Substitutions in an antibody Fv against fission yeast prefoldin subunit 2

The target is probable prefoldin subunit 2 from Schizosaccharomyces pombe: MAEQPSRQQILQTQYNSYKSRLQQIAQKIVDLETDADEHKLVMDTLNSMDNNRRCFRMIHGVLVERTVGTVVPILKTTQEGIQTAMNGLLDQYKQLEAEFQKFQKDNKIQVVRQ

The starting Fv is: VH: EVQLVQSGAEVKKPGASVKVSCKASGYIFLIFAIHWVRQAPGQGLEWIGYIYPVNGQKTYRRKFQGRVTMTADTSTSTVYMELSSLRSEDTAVYYCARRIGLSPSQSALAYWGQGTLVTVSS VL: DVQVTQSPSSLSASVGDRVTITCRSSQSLLYSNNKNLLSWYLHKPGKAPQLLIYEGSTRASGVPDRFSGSGSGTDFTLTISSLQPEDFATYYCQQSYSSLYTFGQGTKVEIK

Co-folded model of the target and the binder:
């Protein structure tokens, strides 16, 4: 016979799922913030160099020789992509948070600290 | 409205530790680092470090490495800064602060706690 | 570490004066979006610091028009166009280009 969860157990599971999903989105946003800071530092180092100077990129664990002039535009595109992804994740977070608030209101859930 | 509310003043003896709290409200606690800044009497503002609440990721100014520990409690939206092996020069007002937004150009500290006076005297 | 140095360390002025404070950075603070990661704060004893200017020249919310920031790269200026009684305070520049933030040493603006 399949186990029959109580309404309270169903609500607790859904509540925990919302919390976990919000935390996962938040972690992704912070990871992208860290990535943006790392790309900023690399861009500044390269911008002070001659465009013909040799440098290396790590691509899937392999060092690939490039020039500064070819790497800088690629890193600028990556920085813009990080900002776009962060903004998208923030929108997802806000949407999910609104859903969570509606879930709590519709089920008259009062959060208490254990 | 973003608010950062800090714990009350502390008086400590040299060699002791102090733990200052910073309770956050009015924003997504998990995604913003909390920074700590202090000002000793007659001195300028001194940045100490930050912590990201979501994962406990932290960076400290080298001067404080080994004496400062920052922690976060996501269930209470509270960050703590503990400073150990206190000296008289650690007497200061300690502030927690949060940046404007998430992009690197929004990195200025816009939101500040009210400050916590820590006095280290024998 | 990225250092920022303010000038002057103090000044005396009267209400209505134009006040100029400079900040020089040990390296460029210009970010790839053409904004400078340099900010200005007002600080009074017993109160938390107040953000005045960020991105080098952007006025923070609620900050009066008499405060303006200018400059780019390594050289920055805070200008108070007409000093008011509430503006007597210590002013700090601060770089956030590095993840290790640094404040200037401060400029105390005193009543003449």
């Amino acid at each position: 016979m399949a186990e029959q969860p109580s309404r309270q157990q169903i609500l607790q599971t859904q509540y925990n799922s919302y919390k976990s999903r919000l935390q996962q989105i938040a972690q992704k946003i912070v990871d992208l913030e860290t990535d943006a800071d790392e790309h900023k530092l690399v861009m500044d180092t390269l911008n002070s160099m001659d465009n013909n100077r040799r440098c290396f990129r790590m691509i899937h664990g392999v060092l690939v020789e490039r020039t500064v002039g070819t790497v800088v535009p690629i890193l600028k595109t990556t920085q813009e992509g990080i900002q776009t992804a962060m903004n998208g994740l923030l929108d997802q977070y806000k949407q999910l948070e609104a859903e969570f608030q509606k879930f709590q209101k519709d089920n008259k859930i009062q959060v208490v600290r254990q | 409205e973003v608010q950062l509310v800090q714990s009350g003043a502390e008086v400590k003896k040299p060699g002791a530790s102090v733990k200052v709290s910073c309770k956050a409200s009015g924003y997504i606690f998990l995604i913003f680092a909390i920074h700590w800044v202090r000002q000793a009497p007659g001195q300028g503002l001194e940045w100490i470090g930050y912590i990201y609440p979501v994962n406990g990721q932290k960076t400290y100014r080298r001067k404080f490495q080994g004496r400062v520990t920052m922690t976060a409690d996501t269930s209470t939206s509270t960050v703590y800064m503990e400073l150990s092996s206190l000296r008289s020069e650690d007497t200061a007002v300690y502030y927690c602060a949060r940046r404007i937004g998430l992009s690197p150009s929004q990195s200025a500290l816009a939101y500040w706690g009210q400050g916590t006076l820590v006095t280290v005297s024998s | 570490d990225v250092q920022v140095t303010q000038s002057p360390s103090s000044l005396s002025a009267s209400v209505g004066d134009r006040v100029t404070i400079t900040c020089r950075s040990s390296q460029s603070l210009l970010y790839s979006n053409n904004k400078n990661l340099l900010s200005w704060y007002l600080h009074k004893p017993g109160k938390a610091p107040q953000l005045l200017i960020y991105e080098g020249s952007t006025r923070a919310s609620g900050v009066p028009d008499r405060f303006s920031g200018s400059g780019s790269g390594t050289d920055f200026t805070l200008t108070i166009s007409s000093l008011q009684p509430e503006d007597f305070a210590t002013y700090y520049c601060q770089q956030s280009y590095s993840s290790l933030y640094t404040f200037g040493q401060g400029t105390k603006v005193e009543i003449k």

Binder residues carry H: or L: for the heavy or light chain and are numbered sequentially along each; target residues have no prefix. The site is mostly helical. At the start, the heavy chain covers a nonpolar patch of Ala26, Ile29, Val30 and Tyr93 and reaches Glu33, while the light chain meets Lys40, Asp44 and Gln79. All structures and binding outcomes here are computed, not measured. Each mutant is built on and compared with the best design so far, called the reference.

The first mutant changes H:Arg99 to Lys, H:Gly101 to Lys and L:Gly56 to Ala. The arginine forms a salt bridge with Glu33; neither glycine has a steady contact. What these substitutions do is boost predicted binding, and the mutant becomes the reference. H:Lys99 keeps the bridge, H:Leu102 gains packing against Ile29 and Met86, and H:Ser103 hydrogen bonds to Gln83. CDR-H3 may sit better, though no single substitution can be credited.

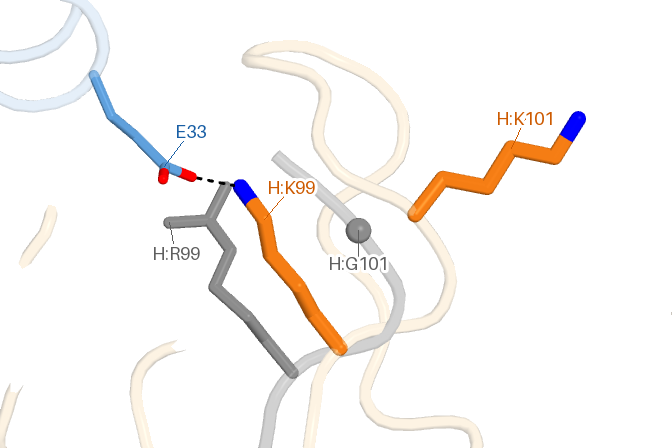
H:Arg99 to Lys and H:Gly101 to Lys with Glu33, showing old side chains in gray, new ones in orange and the target in blue. Each close-up shows one of several predicted models, with close polar atoms joined by dashes; a bond that most other predictions lack is treated as absent in the text.

Next come H:Asn55 to Thr, H:Leu102 to Val and L:Gln27 to His. The asparagine hydrogen bonds to target Gln27, the leucine lies against Ile29, Met86 and Leu90, and L:Gln27 bonds to Asp44. Predicted binding comes out level with the reference, which stays. H:Val102 only grazes its neighbors, but H:Thr55 packs against Gln27 and Val30 and L:His27 holds Asp44, so gains and losses may cancel.

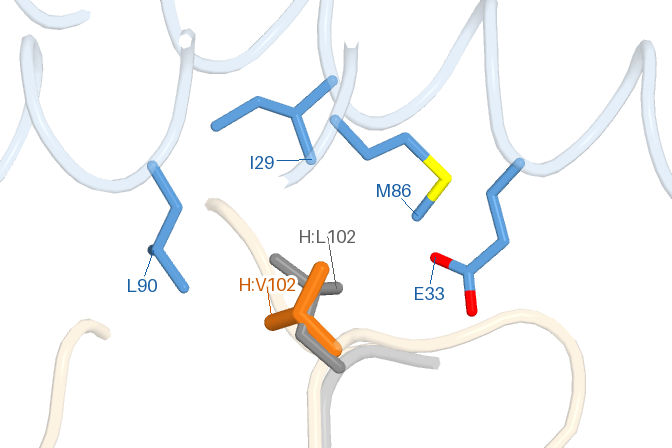
H:Leu102 to Val with Ile29, Glu33, Met86 and Leu90.

The third mutant changes H:Tyr52 to Arg, H:Gln57 to Lys and H:Ser105 to Thr. The tyrosine touches Val30 and hydrogen bonds to Glu33, the glutamine bonds to Thr34, and the serine has no steady partner. Predicted affinity is severely compromised. H:Arg52 bridges to Glu33 and Asp37 but leaves Val30, H:Lys57 hardly reaches Thr34, and H:Asn55 releases Gln27. The charge pairs apparently do not repay these losses.

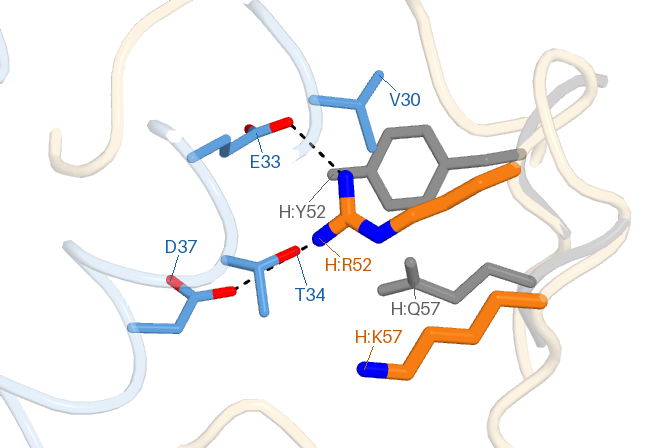
H:Tyr52 to Arg and H:Gln57 to Lys with Val30, Glu33, Thr34 and Asp37.

H:Tyr52 to Arg and H:Gln57 to Lys recur with H:Gln106 to Tyr, at a position with no steady contact. This sequence is predicted to bind slightly more loosely than the reference. H:Arg52 pairs with Glu33, and H:Tyr106 packs and hydrogen bonds at Asp37, perhaps partly offsetting lost contacts with Val30 and Thr34.

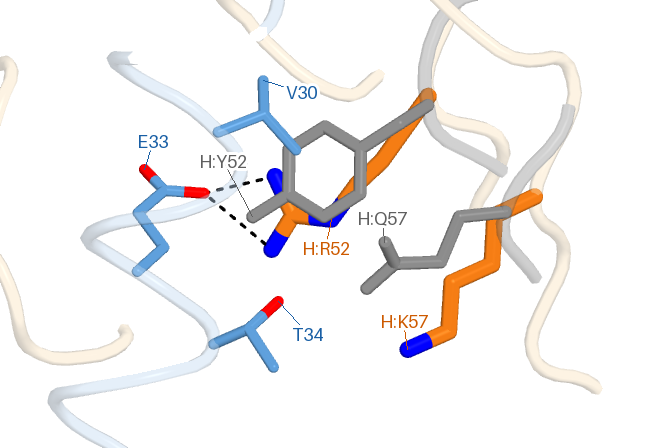
H:Tyr52 to Arg and H:Gln57 to Lys with Val30, Glu33 and Thr34.

Another mutant combines H:Tyr52 to Arg, H:Gln57 to Gly and H:Lys99 to Arg, replacing partners of Val30, Glu33 and Thr34. When it is modeled, the complex is greatly destabilized. No reliable pose emerges, so contacts cannot explain why.

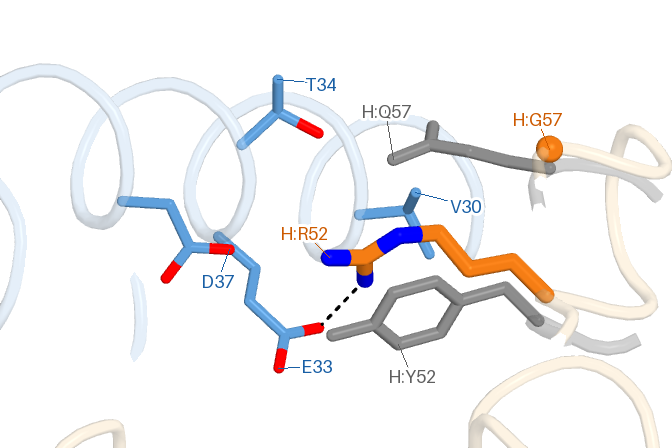
H:Tyr52 to Arg and H:Gln57 to Gly with Val30, Glu33, Thr34 and Asp37.

The sixth mutant changes H:Ile28 to Phe, H:Leu30 to Phe and H:Val54 to His. The isoleucine rests on Tyr93, the leucine on Ala26, and the valine on Ala26, Gln27 and Val30. With these substitutions, modeled binding appears sharply diminished. The rings still reach the patch, but the pose shifts and H:Tyr52 leaves Val30. Together they may be too bulky for the original fit.

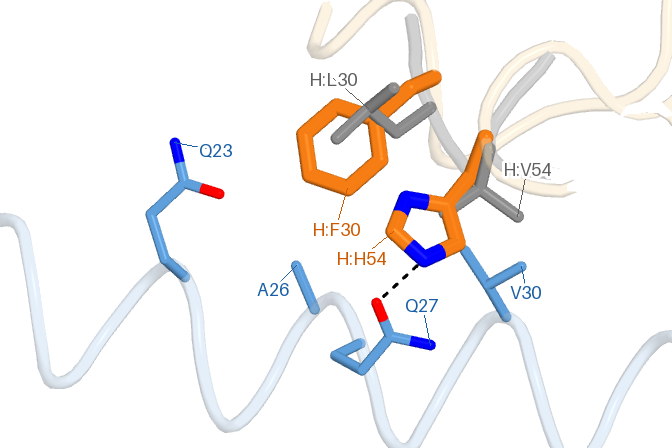
H:Val54 to His and H:Leu30 to Phe with Gln23, Ala26, Gln27 and Val30, the old binder overlaid on the new pose.

Next are H:Gly56 to Asp, H:Gln57 to Lys, H:Ile100 to Val and H:Pro104 to Lys. The glutamine bonds to Thr34 and the proline packs against Ala36, Gln83 and Met86; the others lack steady contacts. Their effect is to cut predicted binding steeply. H:Lys104 forms a salt bridge with Asp37 but lies close to Lys40, and H:Tyr52 loses its bond to Glu33. Repulsion between the lysines may contribute in this pose.

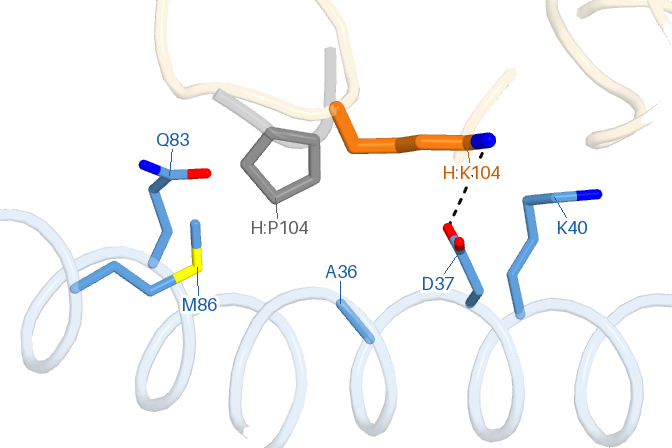
H:Pro104 to Lys with Ala36, Asp37, Lys40, Gln83 and Met86.

The eighth mutant alters the Glu33 partners, H:Tyr52 to Arg and H:Lys99 to Arg, and changes H:Pro104 to Ile beside Ala36, Gln83 and Met86. For predicted binding, the result is a loss relative to the reference. Both arginines pair with Glu33, and H:Arg52 retains Val30. However, H:Ile104 lacks the Met86 contact, and hydrogen bonds to Gln27 and Thr34 disappear, which may outweigh the added charge pairing.

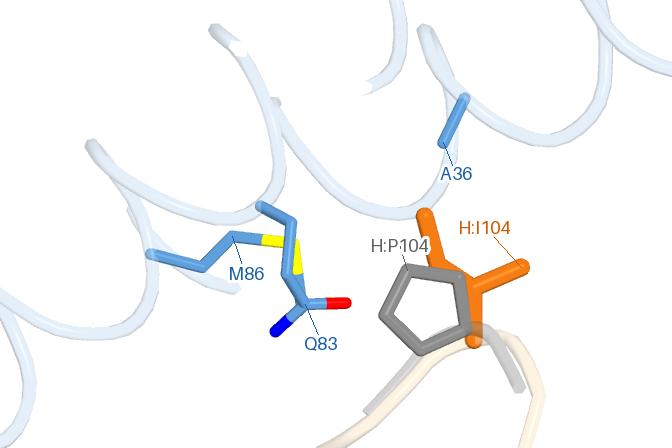
H:Pro104 to Ile with Ala36, Gln83 and Met86.

The ninth changes H:Tyr52 to His, H:Pro104 to Lys and L:Asn33 to Ser. The tyrosine and proline hold the contacts described above; the asparagine has no steady partner. Predicted affinity is improved, and this becomes the reference. The pose shifts: H:Lys104 makes a backbone hydrogen bond with Asp37, H:Ile31 gains Val30, H:Leu102 lies against Glu33, and L:Ser32 bonds to Asp44. H:His52 only brushes Val30, and the bonds to Gln27 and Thr34 go, so the benefit probably comes from the new seating as a whole.

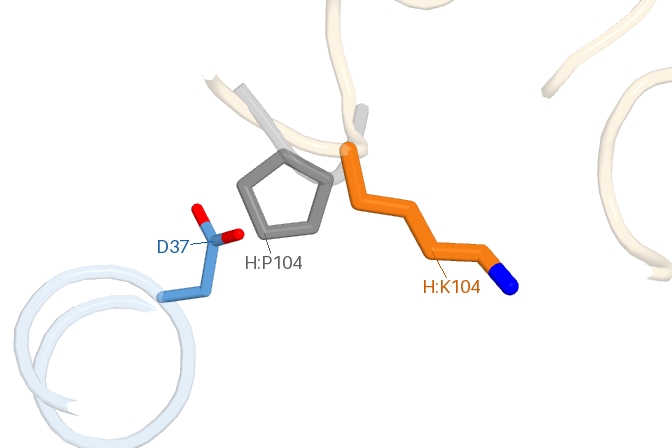
H:Pro104 to Lys with Asp37, the old binder overlaid on the new pose.

H:Gly56 to Asp, H:Gln57 to Lys and H:Gln106 to Glu replace residues that now have no steady contact. This sequence is expected to bind about as tightly as the reference, which is kept. The new side chains also stay off the target, which probably explains the indifference.

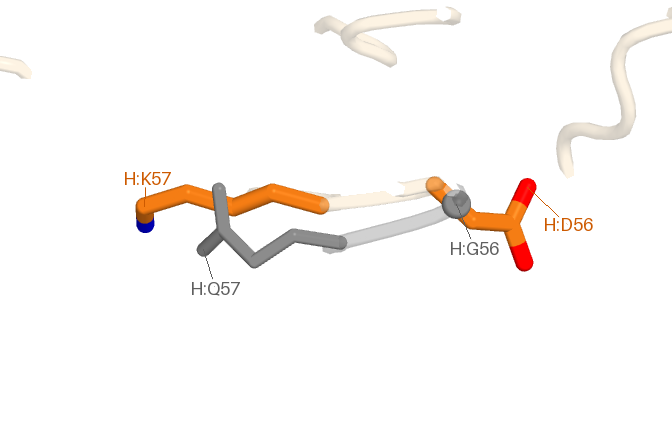
H:Gly56 to Asp and H:Gln57 to Lys, with no target residue near enough to draw.

The next mutant changes H:Leu30 to Met, H:Ile31 to Val and H:Ser103 to Asn. The leucine touches Ala26 and Tyr93, the isoleucine covers Ala26, Ile29 and Val30, and the serine has a backbone hydrogen bond with Glu33. When modeled, the complex is essentially unaffected, and the reference stays. H:Met30 trades Tyr93 for Gln23 while the others keep their partners, suggesting that the patch accepts similar nonaromatic side chains.

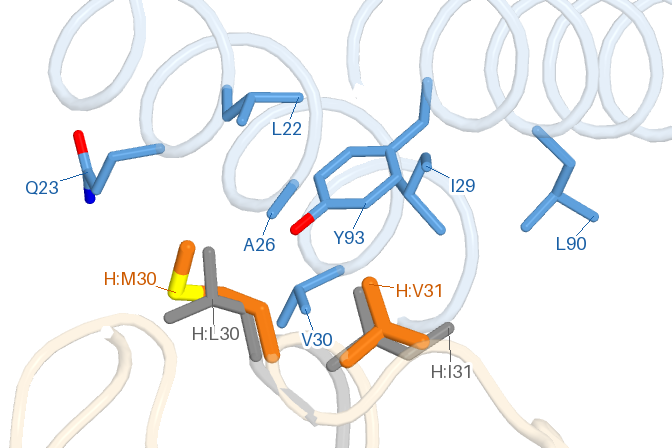
H:Ile31 to Val and H:Leu30 to Met with Gln23, Ala26, Ile29, Val30 and Tyr93.

Then come H:Ala33 to Pro, H:Lys58 to Ile, H:Ile100 to Pro and H:Lys104 to Arg. Only H:Lys104 has a steady partner, Asp37. In their presence, computed binding appears unchanged, and they are not carried forward. H:Arg104 preserves the backbone bond, and new framework contacts with Val111 may balance L:Ser32 letting go of Asp44.

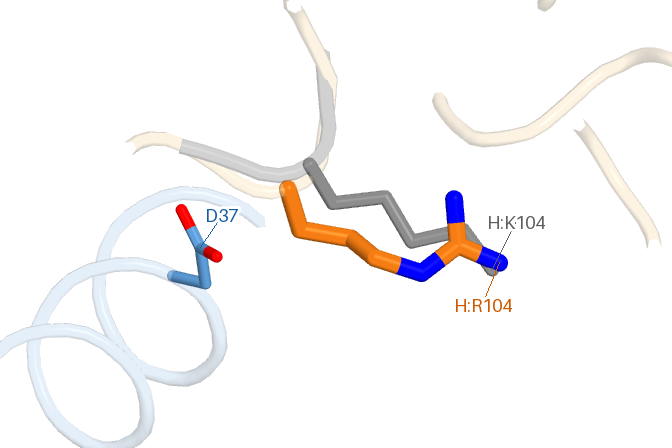
H:Lys104 to Arg with Asp37.

The thirteenth mutant changes H:Leu102 to Thr, L:Tyr31 to Lys, L:Ser32 to Leu and L:Lys35 to Arg. The leucine lies against Glu33 and the serine bonds to Asp44, while the tyrosine skims Asp37 and Leu41 and the lysine skims Lys40. What this set does is reduce predicted binding. In a shifted pose, H:Thr102 keeps Glu33, but L:Lys31 has no steady contact, L:Leu32 moves to Thr45, and H:Lys104 loses its Asp37 bond. Giving up the bonds to Asp44 and Asp37 is a plausible cause.

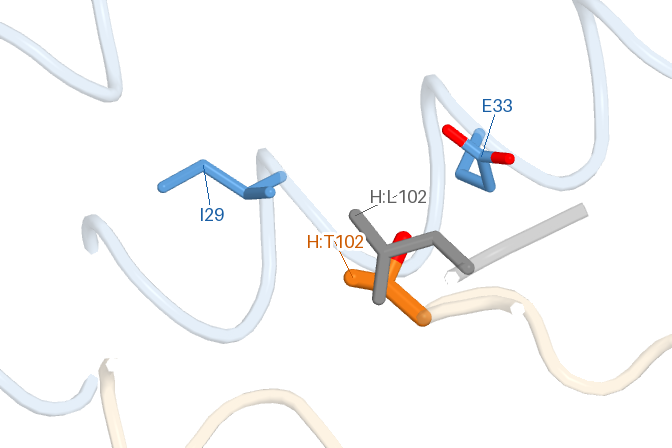
H:Leu102 to Thr with Ile29 and Glu33.

H:Ala33 to Pro, H:Ile100 to Val, H:Lys101 to Gly and L:Tyr101 to Trp all replace residues without steady contacts. The sequence containing them is predicted to bind slightly more tightly and becomes the reference. None of the new residues engages the target, so contacts do not explain the gain.

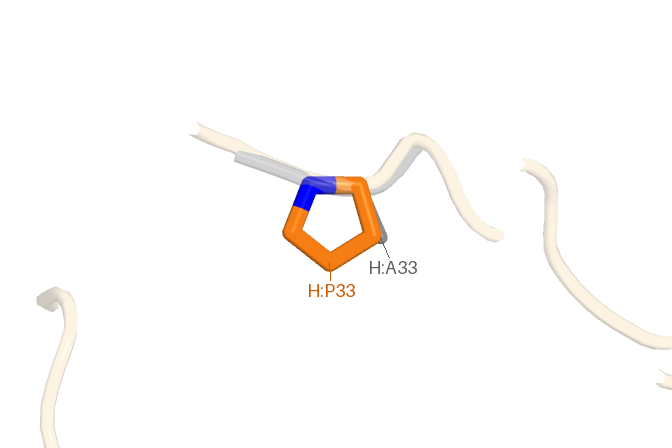
H:Ala33 to Pro, with no target residue near enough to draw.

Another mutant changes H:Ile28 to Ala, H:Leu30 to Phe and L:Ser33 to His, whose present partners are Tyr93, Ala26 and Asp44 respectively. The modeled complex is strongly destabilized. There is no trustworthy pose to inspect, though disturbing both ends of the interface at once may be responsible.

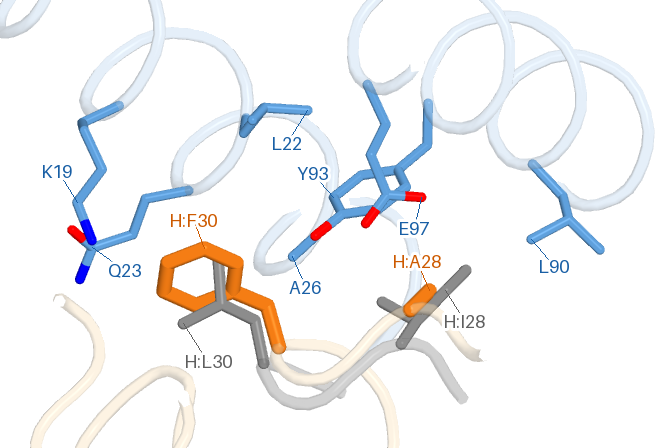
H:Leu30 to Phe and H:Ile28 to Ala with Leu22, Gln23, Ala26, Leu90 and Tyr93.

The sixteenth changes H:Ser103 to His, H:Lys104 to Tyr, L:Tyr31 to Trp and L:Lys35 to Thr. The serine grazes Glu33 and Asp37, H:Lys104 bonds to Asp37, the tyrosine rests on Leu41, and L:Lys35 sits near Lys40. With these substitutions, predicted binding appears greatly diminished. The Fv adopts a different pose, with H:His103 on Asn87, H:Tyr104 on Glu80 and Gln83, and L:Trp31 on Met43 and Lys76. The larger rings may not fit the earlier arrangement.

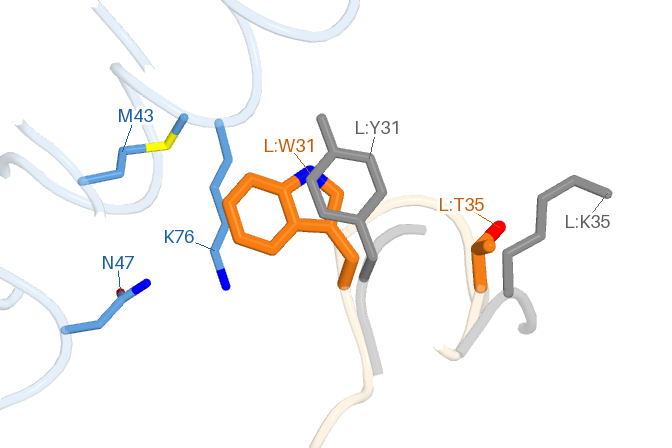
L:Tyr31 to Trp and L:Lys35 to Thr with Met43, Asn47 and Lys76, the old binder overlaid on the new pose.

The best design overall is the fourteenth mutant, predicted to bind far better than the start: VH: EVQLVQSGAEVKKPGASVKVSCKASGYIFLIFPIHWVRQAPGQGLEWIGYIHPVNGQKTYRRKFQGRVTMTADTSTSTVYMELSSLRSEDTAVYYCARKVGLSKSQSALAYWGQGTLVTVSS VL: DVQVTQSPSSLSASVGDRVTITCRSSQSLLYSSNKNLLSWYLHKPGKAPQLLIYEASTRASGVPDRFSGSGSGTDFTLTISSLQPEDFATYYCQQSYSSLWTFGQGTKVEIK

It differs from the start by H:Pro33, H:His52, H:Lys99, H:Val100, H:Lys104, L:Ser33, L:Ala56 and L:Trp101, and its interface is modeled with confidence.

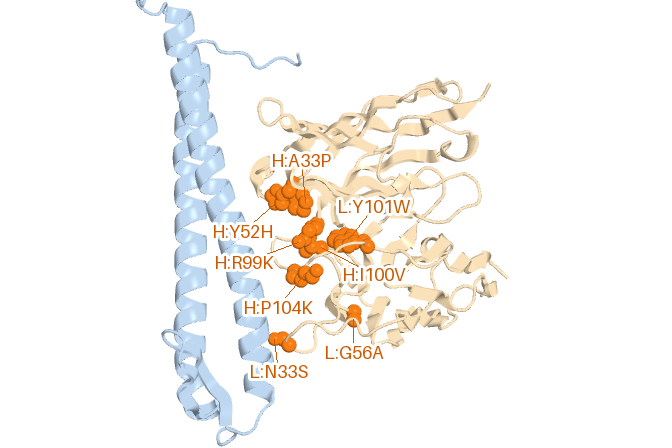
The whole final complex, with the target pale blue, the binder pale orange and side chains that differ from the start as orange spheres.

The predictions favor medium-sized aliphatic side chains on the nonpolar patch: H:Ile28 on Tyr93, and H:Leu30, H:Ile31 and H:Val54 across Ala26, Ile29 and Val30, with H:Met30 and H:Val31 tolerated. Further along the helix, they favor H:Leu102 against Glu33, Lys or Arg at H:104 with a backbone bond to Asp37, L:Tyr31 on Leu41, and small polar residues at L:32 and L:33 bonding to Asp44. Framework H:Thr74 and H:Ser75 add hydrogen bonds to Lys19.

The predictions disfavor combinations that put aromatic bulk on the Ala26 patch or at H:103 and H:104, or larger residues in place of the serines at Asp44. Every mutant with H:Arg52 also falls behind, even where it forms salt bridges. Because the substitutions come in groups, these preferences depend on context: H:Lys104 appears in both a large predicted loss and a gain, so a new charge is best judged by the pose of the whole complex.